# Mutating a nanobody against CysJ

The target was the sulfite reductase [NADPH] flavoprotein alpha-component (CysJ) of Buchnera aphidicola subsp. Schizaphis graminum.

Target sequence, possibly a single domain: YKPAVATVLLNQKITGRNSTKDVHHIELDITNSNIVYTPGDALGVWYQNSSQLIKQILKLLSIRISDKVKVKDKIITIFEALKKNFELTTNTKHIIQKYTDVTQNKFLKKIISDNKKLNNYVKKTPLLKMIYDHPKKLSSQQLISILRPLKPRLYSISSSQSEMNDEVHITVGVVKKQISGTIHLGGSSSYLSQFLKIDDSVKIFVEEKSNFRLP

Starting nanobody, numbered sequentially rather than by an antibody scheme: QVQLVESGGGMVQPGGSLRLSCAASGFTFSDYAMSWVRRAPGKGPEWVSDISGSGDSTSYADSVKGRFTISRDNAKNTLYLQMNSLKPEDTALYYCAKETYEWGEGYFVWGQGTQVTVSS

Predicted structure:
């Protein structure tokens, strides 16, 4: 793929007030990007994690926002690392195993020893909830060792370049879940729907055919 | 590979009816909520209706409530939209959409769309 930068032209909620769904239509200006797409292609989007989510995780793990970590060959703050470099919402069997190893949590040890329990736990438990239920003081480097690199999210393109030459449109469903009285948002969907403003820049690429991950 | 193929569109007079179908393949159909979205000429997309994976929960845009009925047949991997009492305002390209609302991922797969035209 060939990365490009697009500018937000419109971000509009398209579901009604009485709908259980919160869905946004997003229009992006690609005038100077040399992007070409056809119906059936997908748009890959690099998102950023919210400051609120980052602060919640760091507080639960007793990590200062200003702590430094090494990411690849750069030394940056843990806050900067989490904002752009790592997945913070998705939980996987691998992440649960690593968190258990680092924390030595007795409850999680029981979960990972039973494949049926582990499968069920992964389905029910986003990353923040696992950390909330089982907090532990960690170093910033230990946290980085648990996490997976941030990867772009794919959205089916809802526009035709023959009709909208300088634009690409996507539709984004907002992921929300209430955990212990607090609303928790998905990473990419909340970035695109709630934090992007008109005229903001977004890093994107075109996937020439839909590429959907299987579980 | 996920594929969604809409059919059943056409030209109809005001007050008429059409039934749209969406044939799904490449995924376990019953595991996913599905939606209908339409795009009228010169307008942005409008969310029409959605249905849960089991079919037990449905919702509708105010503009179509009482006239449109979403349904699914999980044995045939097919999503339907029954459209009654059609109005010129319903003229649009109608898309079937597969939704993923898993933690950490929010994305849609679209079909090619089927044209519905309501005119005298």
């Amino acid at each position: 793929y060939k990365p490009a930068v697009a500018t937000v032209l419109l971000n509009q909620k398209i579901t009604g007030r009485n709908s259980t769904k919160d869905v946004h239509h997003i229009e992006l200006d690609i005038t100077n990007s040399n992007i070409v797409y056809t119906p059936g292609d997908a748009l890959g989007v690099w998102y950023q994690n919210s400051s609120q989510l980052i602060k919640q995780i760091l507080k639960l793990l007793s990590i200062r926002i200003s702590d430094k970590v090494k990411v690849k060959d750069k030394i940056i703050t843990i806050f900067e690392a989490l904002k752009k470099n790592f997945e913070l919402t998705t939980n996987t069997k691998h992440i649960i195993q690593k968190y258990t190893d680092v924390t030595q949590n007795k409850f999680l040890k029981k979960i990972i020893s039973d494949n049926k329990k582990l499968n069920n736990y992964v389905k029910k438990t986003p990353l923040l909830k696992m950390i909330y239920d089982h907090p532990k003081k960690l170093s910033s480097q230990q946290l980085i060792s648990i996490l997976r690199p941030l990867k772009p999210r794919l959205y089916s393109i809802s526009s035709s370049q023959s009709e909208m030459n300088d634009e690409v449109h996507i539709t984004v469903g907002v992921v929300k879940k209430q955990i212990s009285g607090t609303i928790h948002l998905g990473g990419s969907s909340s970035y695109l729907s709630q934090f992007l403003k008109i005229d903001d820049s977004v890093k994107i690429f075109v996937e020439e055919k839909s590429n959907f991950r299987l579980p | 590979q996920v594929q969604l193929v809409e059919s059943g569109g056409g030209m109809v007079q005001p007050g008429g009816s059409l039934r749209l179908s969406c044939a799904a393949s490449g995924f376990t159909f019953s595991d996913y909520a599905m939606s209908w979205v339409r795009r009228a000429p010169g307008k942005g997309p409008e969310w029409v209706s959605d249905i849960s994976g089991s079919g037990d929960s449905t919702s509708y845009a105010d503009s179509v409530k009482g006239r449109f009925t979403i349904s699914r047949d999980n044995a045939k991997n097919t999503l339907y939209l029954q459209m009654n009492s059609l109005k010129p305002e319903d003229t649009a390209l109608y898309y079937c959409a597969k939704e993923t609302y898993e933690w950490g991922e929010g994305y849609f797969v679209w079909g090619q769309g089927t044209q519905v035209t309501v005119s005298s």

All structures and effects on binding here were computed, not measured, and reflect how a prediction model judged the interface.

1. The first step combined Asp50Glu in the nanobody's CDR2 loop with Gly106Phe in CDR3. Neither original residue had assignable contacts, because the starting design had no reliable placement on the target. The predicted outcome was unchanged, with both designs equally poor. A longer acid and a new aromatic ring left the placement unresolved, and the start remained the working design.

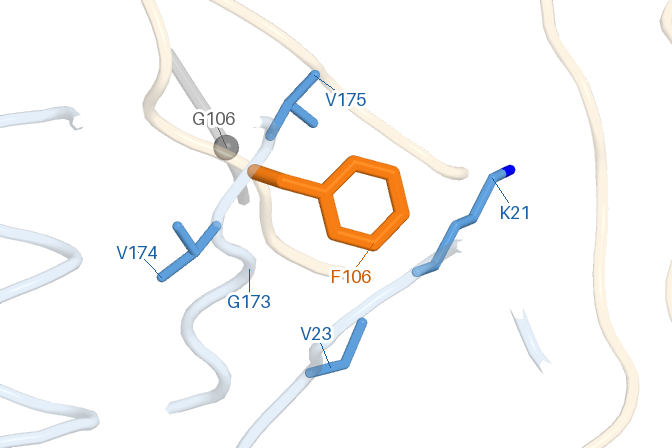
Gly106Phe near target Lys21, Val23 and Gly173 to Val175, with the old binder overlaid on the new pose (old side chain gray, new orange, target blue). These views use one predicted model apiece and draw its polar contacts as dashes; the text follows the consensus of the predictions, so the two can differ.

2. Next came Ser59Tyr in CDR2 with Thr100Ile and Val109Ser in CDR3, again at positions without known partners. The variant scored level with the start and was dropped. Its placement was too uncertain to support a chemical explanation.

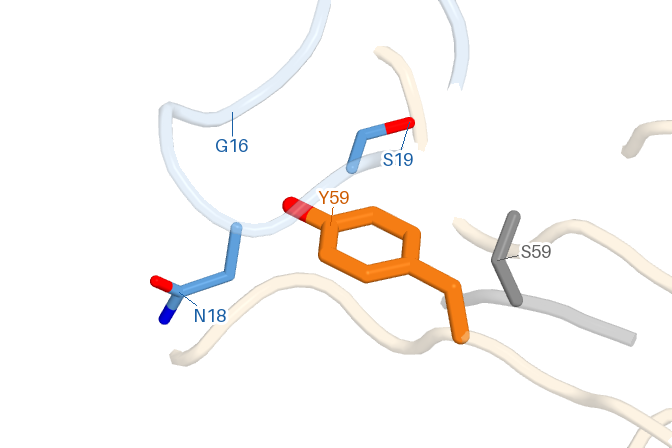
Ser59Tyr beside target Gly16, Asn18 and Ser19.

3. Phe108Tyr and Val109Ser put hydroxyl groups on two neighboring CDR3 residues whose contacts were still undefined. There was neither a predicted gain nor a loss. The model still could not settle on a binding mode, so the starting sequence stayed.

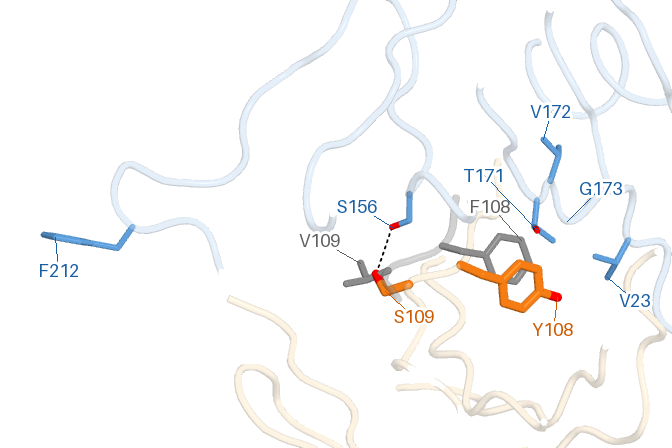
Phe108Tyr and Val109Ser with target Val23, Ser156, Thr171 to Gly173 and Phe212.

4. Gly53Ser in CDR2 was paired with Val109Ser, neither old residue having an established contact. The result was a large predicted gain, and this became the working design. The nanobody now had a defined pose, although Ser53 made no consistent contact and Ser109 only grazed target Ser156. Those contacts did not explain the gain. An effect on loop shape was possible, but Val109Ser had not been enough in its earlier combinations.

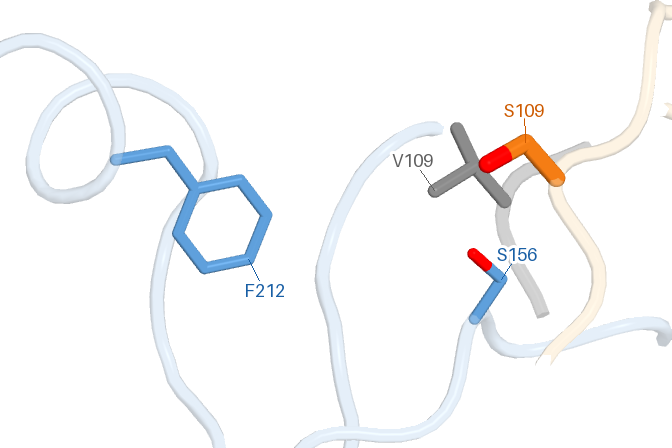
Val109Ser beside target Ser156 and Phe212.

5. This step brought Ala33Asp in CDR1, the reversal Ser53Gly, and Gly104Asn in CDR3. Ala33 had brushed target Lys21, Ser53 had no regular partner, and the Gly104 backbone had hydrogen-bonded to target Ser189. The set was predicted to be probably damaging and was not kept. Asp33 formed a salt bridge with target Lys21, and Asn104 hydrogen-bonded to target Thr89 and Thr90, while nanobody Trp103 lost its packing against Thr89. Disturbing CDR3 may have outweighed the new polar contacts.

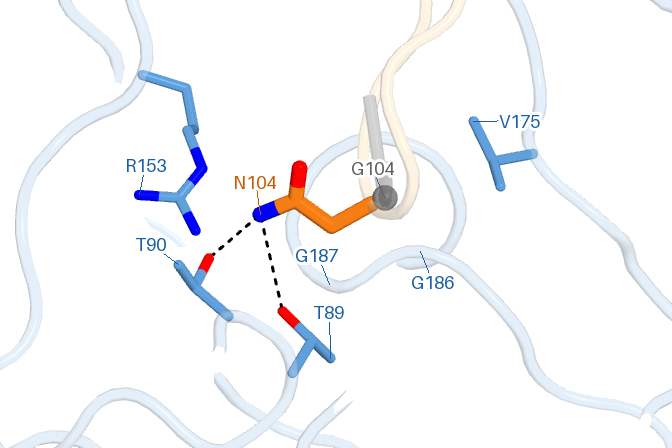
Gly104Asn among target Thr89, Thr90, Arg153, Val175, Gly186 and Gly187.

6. Trp103Thr and Gly106Leu both altered CDR3. The tryptophan had lain against target Thr89, Thr90, Pro126, Lys177 and His184, and the glycine had shared a backbone hydrogen bond with target Gly173. The pair scored below the working design and was discarded. Thr103 scarcely reached target Arg153, Leu106 rested on Gly173, and the pose shifted. The nanobody's first two residues now met target Pro215 and its Arg39 paired with target Glu27, but CDR3 lost hydrogen bonds to target Gly187 and Ser189. Either removing the broad ring or crowding the close backbone approach could have unseated the loop.

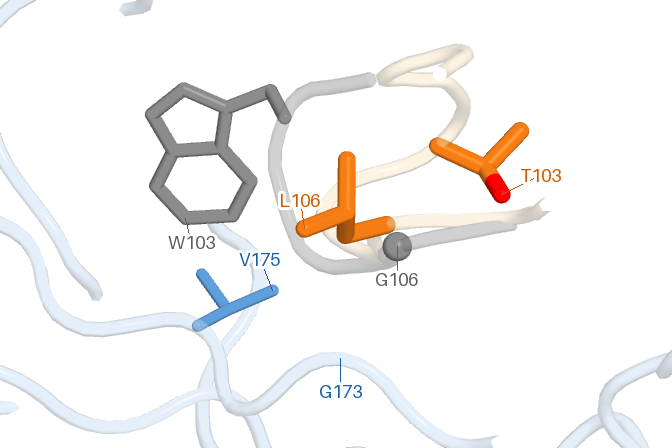
Trp103Thr and Gly106Leu near target Gly173 and Val175, with the old binder overlaid on the new pose.

7. Ser53Gly and Ser59Tyr replaced two CDR2 serines that had no lasting contact with the target. Together they were predicted to be advantageous, and both were carried forward. Gly53 stayed unengaged, while Tyr59 lay against target Ser19, suggesting that the ring spanned a gap that serine could not. The new working design differed from the poor variant of step 2 only in having threonine at position 100, which pointed to isoleucine as a liability there.

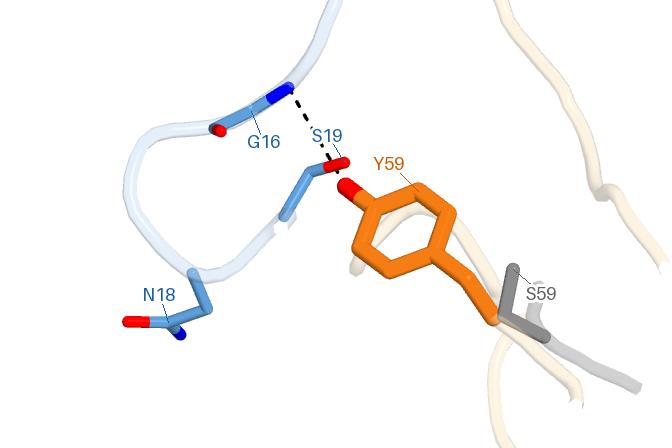
Ser59Tyr with target Gly16, Asn18 and Ser19.

8. Ala33Asp returned alongside Ala97Val and Thr100Glu in CDR3. Of the old residues, only Ala33 had a contact, a faint one with target Lys21. A predicted loss followed, leaving the working design in place. Asp33 made its salt bridge, while Val97 and Glu100 found no stable partners. The framework gained hydrogen bonds to target Ile14, His169 and Ser210, but nanobody Tyr101, Gly104 and Tyr107 lost their respective contacts with target Gly173, Ser189 and Arg153. That exchange may have been unfavorable.

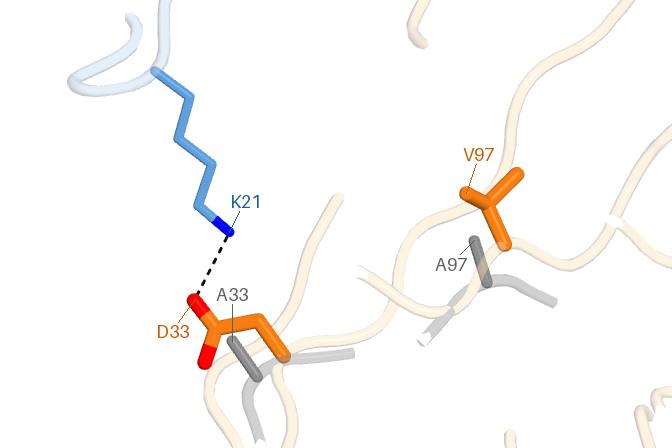
Ala33Asp and Ala97Val with target Lys21.

9. Gly104Leu was tested alone, at the residue whose backbone bonded to target Ser189. It was predicted to be tolerated, scoring about the same, and was not adopted. Leucine preserved that bond and nestled against target Val175, Lys177, His184 and Leu185, and the framework added contacts too. However, nanobody Asp50 lost its salt bridge to target Lys21, and nanobody Tyr101 left target Gly173. The gains and losses plausibly cancelled.

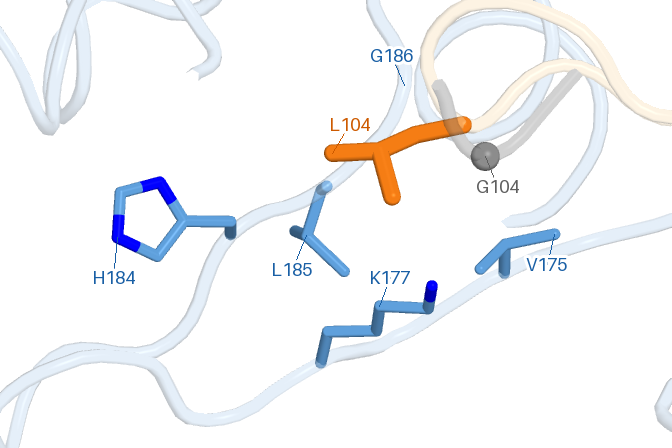
Gly104Leu among target Val175, Lys177 and His184 to Gly186.

10. Tyr59Gln and Gly104Val changed the residues that contacted target Ser19 and Ser189, respectively. This variant scored far below the working design and was rejected. With no dependable pose, its contacts could not be read. Losing the aromatic ring may have mattered, as may valine's branching close to the backbone, which restricts a loop more than leucine does.

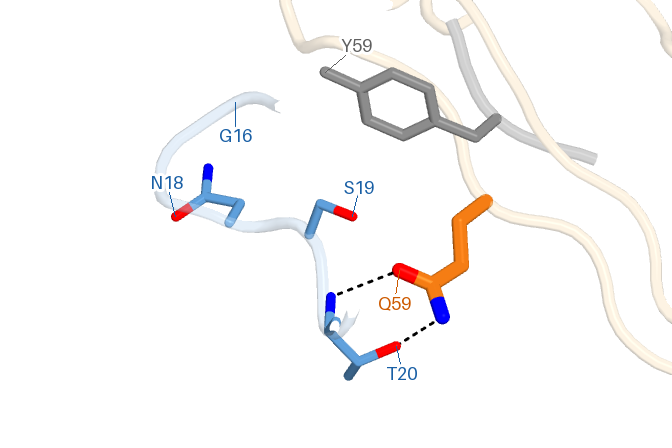
Tyr59Gln near target Gly16, Asn18, Ser19 and Thr20.

11. Ala33Asp, Tyr59His and Thr100Glu came together. Beforehand, Ala33 had skimmed target Lys21, Tyr59 had leaned on target Ser19, and Thr100 had been unengaged. The predicted loss was slight, and the working design stood. Asp33 paired with Lys21, Glu100 found no partner, and His59 kept the Ser19 contact while hydrogen-bonding to the backbone of target Asn18. Other hydrogen bonds appeared, but nanobody Trp47 came away from target Ile14 and Val23, and nanobody Tyr101 from target Gly173. Histidine's ring may have partly substituted for tyrosine's, with the lost packing tipping the balance.

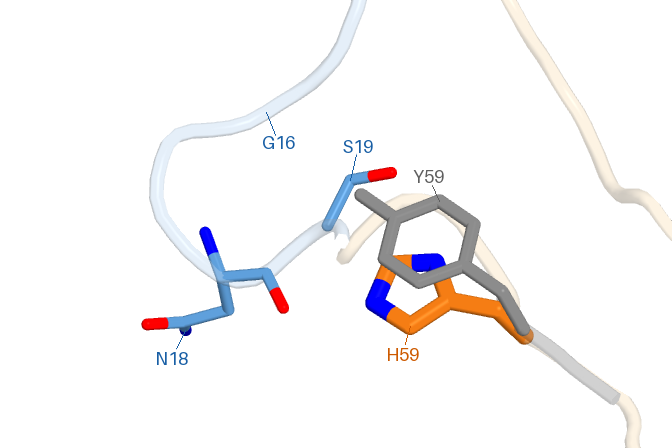
Tyr59His beside target Gly16, Asn18 and Ser19.

12. Ala33Asp and Ala97Val were then tried as a pair, replacing one alanine at the edge of target Lys21 and another with no regular contact. They were predicted to be damaging and were set aside. Asp33 again bridged to Lys21 and nanobody Arg39 bonded to target His169, but nanobody Tyr101 lost target Gly173. The loss seen in step 8 therefore did not require Glu100. Val97 had no steady partner on the target, so any harm from it was probably indirect, perhaps through the base of CDR3.

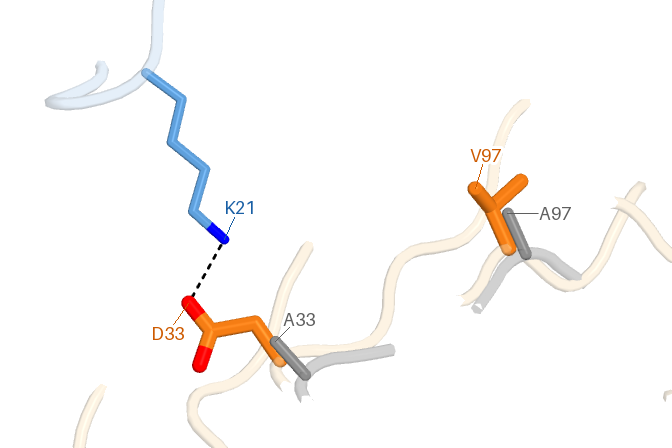
Ala33Asp and Ala97Val, shown with target Lys21.

13. Ala33Asp was combined with Thr100Tyr, replacing the alanine that brushed target Lys21 and the unengaged threonine. The variant scored above the working design and replaced it. Asp33 formed the salt bridge, Tyr100 packed against target Pro215, and nanobody Gln1 met target Arg213. Aromatic rings sit well against proline, and Asp33 had bridged before without a net gain, so tyrosine was a plausible contributor, although neither mutation was tested alone.

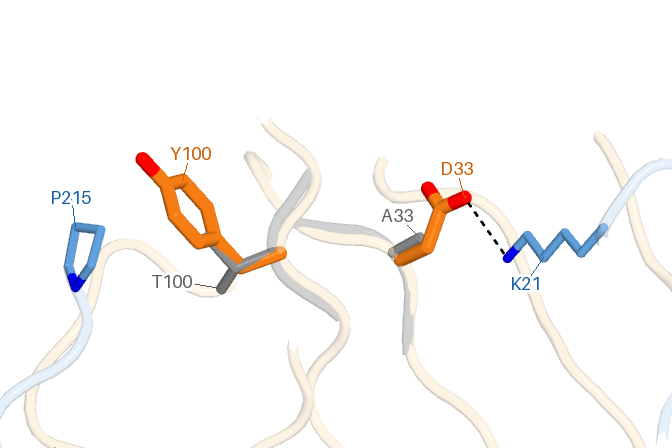
Ala33Asp and Thr100Tyr with target Lys21 and Pro215.

14. Gly53Tyr and Tyr100Glu changed a glycine without a partner and the ring on target Pro215. They produced a large predicted loss and were not retained. Neither new side chain held a contact, and nanobody Trp103 lost its packing on target Thr125. Removal of the ring from the proline was a likely cause, though bulk at position 53 could also have contributed.

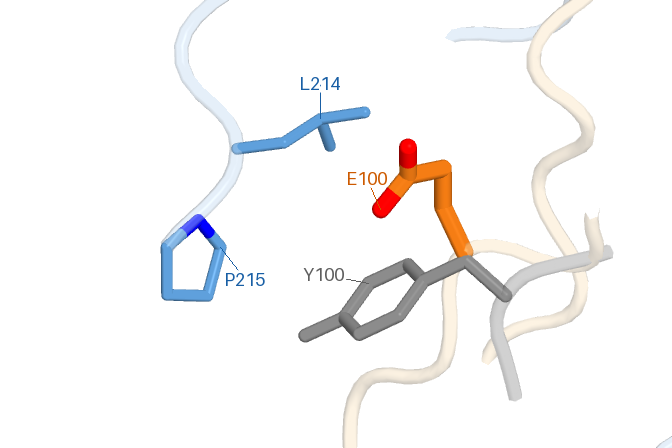
Tyr100Glu beside target Leu214 and Pro215.

The best design came from step 13 and carried Ala33Asp, Ser59Tyr, Thr100Tyr and Val109Ser. It scored far above the start, with a confidently predicted interface.

Final sequence: QVQLVESGGGMVQPGGSLRLSCAASGFTFSDYDMSWVRRAPGKGPEWVSDISGSGDSTYYADSVKGRFTISRDNAKNTLYLQMNSLKPEDTALYYCAKEYYEWGEGYFSWGQGTQVTVSS

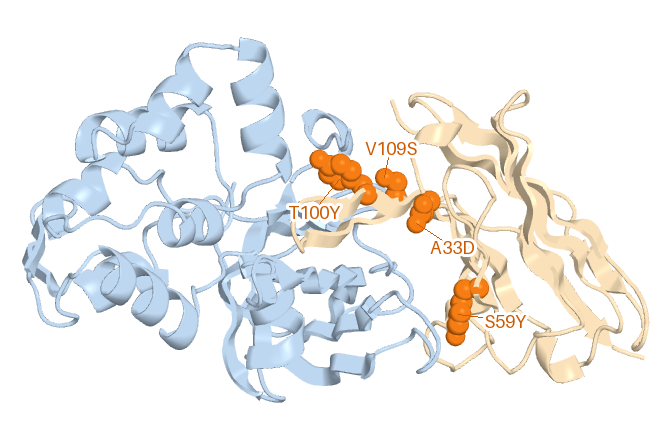
The final complex, with the target pale blue, the nanobody pale orange and side chains that differ from the start as orange spheres.

Against this target, the predictions favored an aromatic-rich CDR3. Its Tyr100 met target Pro215, Tyr101 met target Val175, and Trp103 covered target Lys123 to Pro126 and Ile179. Tyr107 and Phe108 lay on the target strands around Leu154 and Val172. Between these rings, nanobody Gly104 and Glu105 hydrogen-bonded within the target's Gly187 to Ser189 segment, and Gly106 paired backbones with target Gly173.

Outside that patch, the favored design surrounded target Lys21 with the acids Asp33, Asp50 and Glu99, and set Tyr59 against the target loop from Gly16 to Ser19. The framework took part too, notably Trp47 on target Ile14, Thr15 and Val23. Serine at nanobody position 109 was present in every improved design, for reasons the contacts did not reveal.

The predictions disfavored isoleucine at nanobody position 100, along with combinations that removed the rings at 59, 100 or 103, enlarged Gly106, or put valine at 97 or 104. Most of those mutations came in groups, so individual blame remained uncertain. Extra salt bridges and hydrogen bonds repeatedly brought no predicted gain when existing aromatic packing was lost.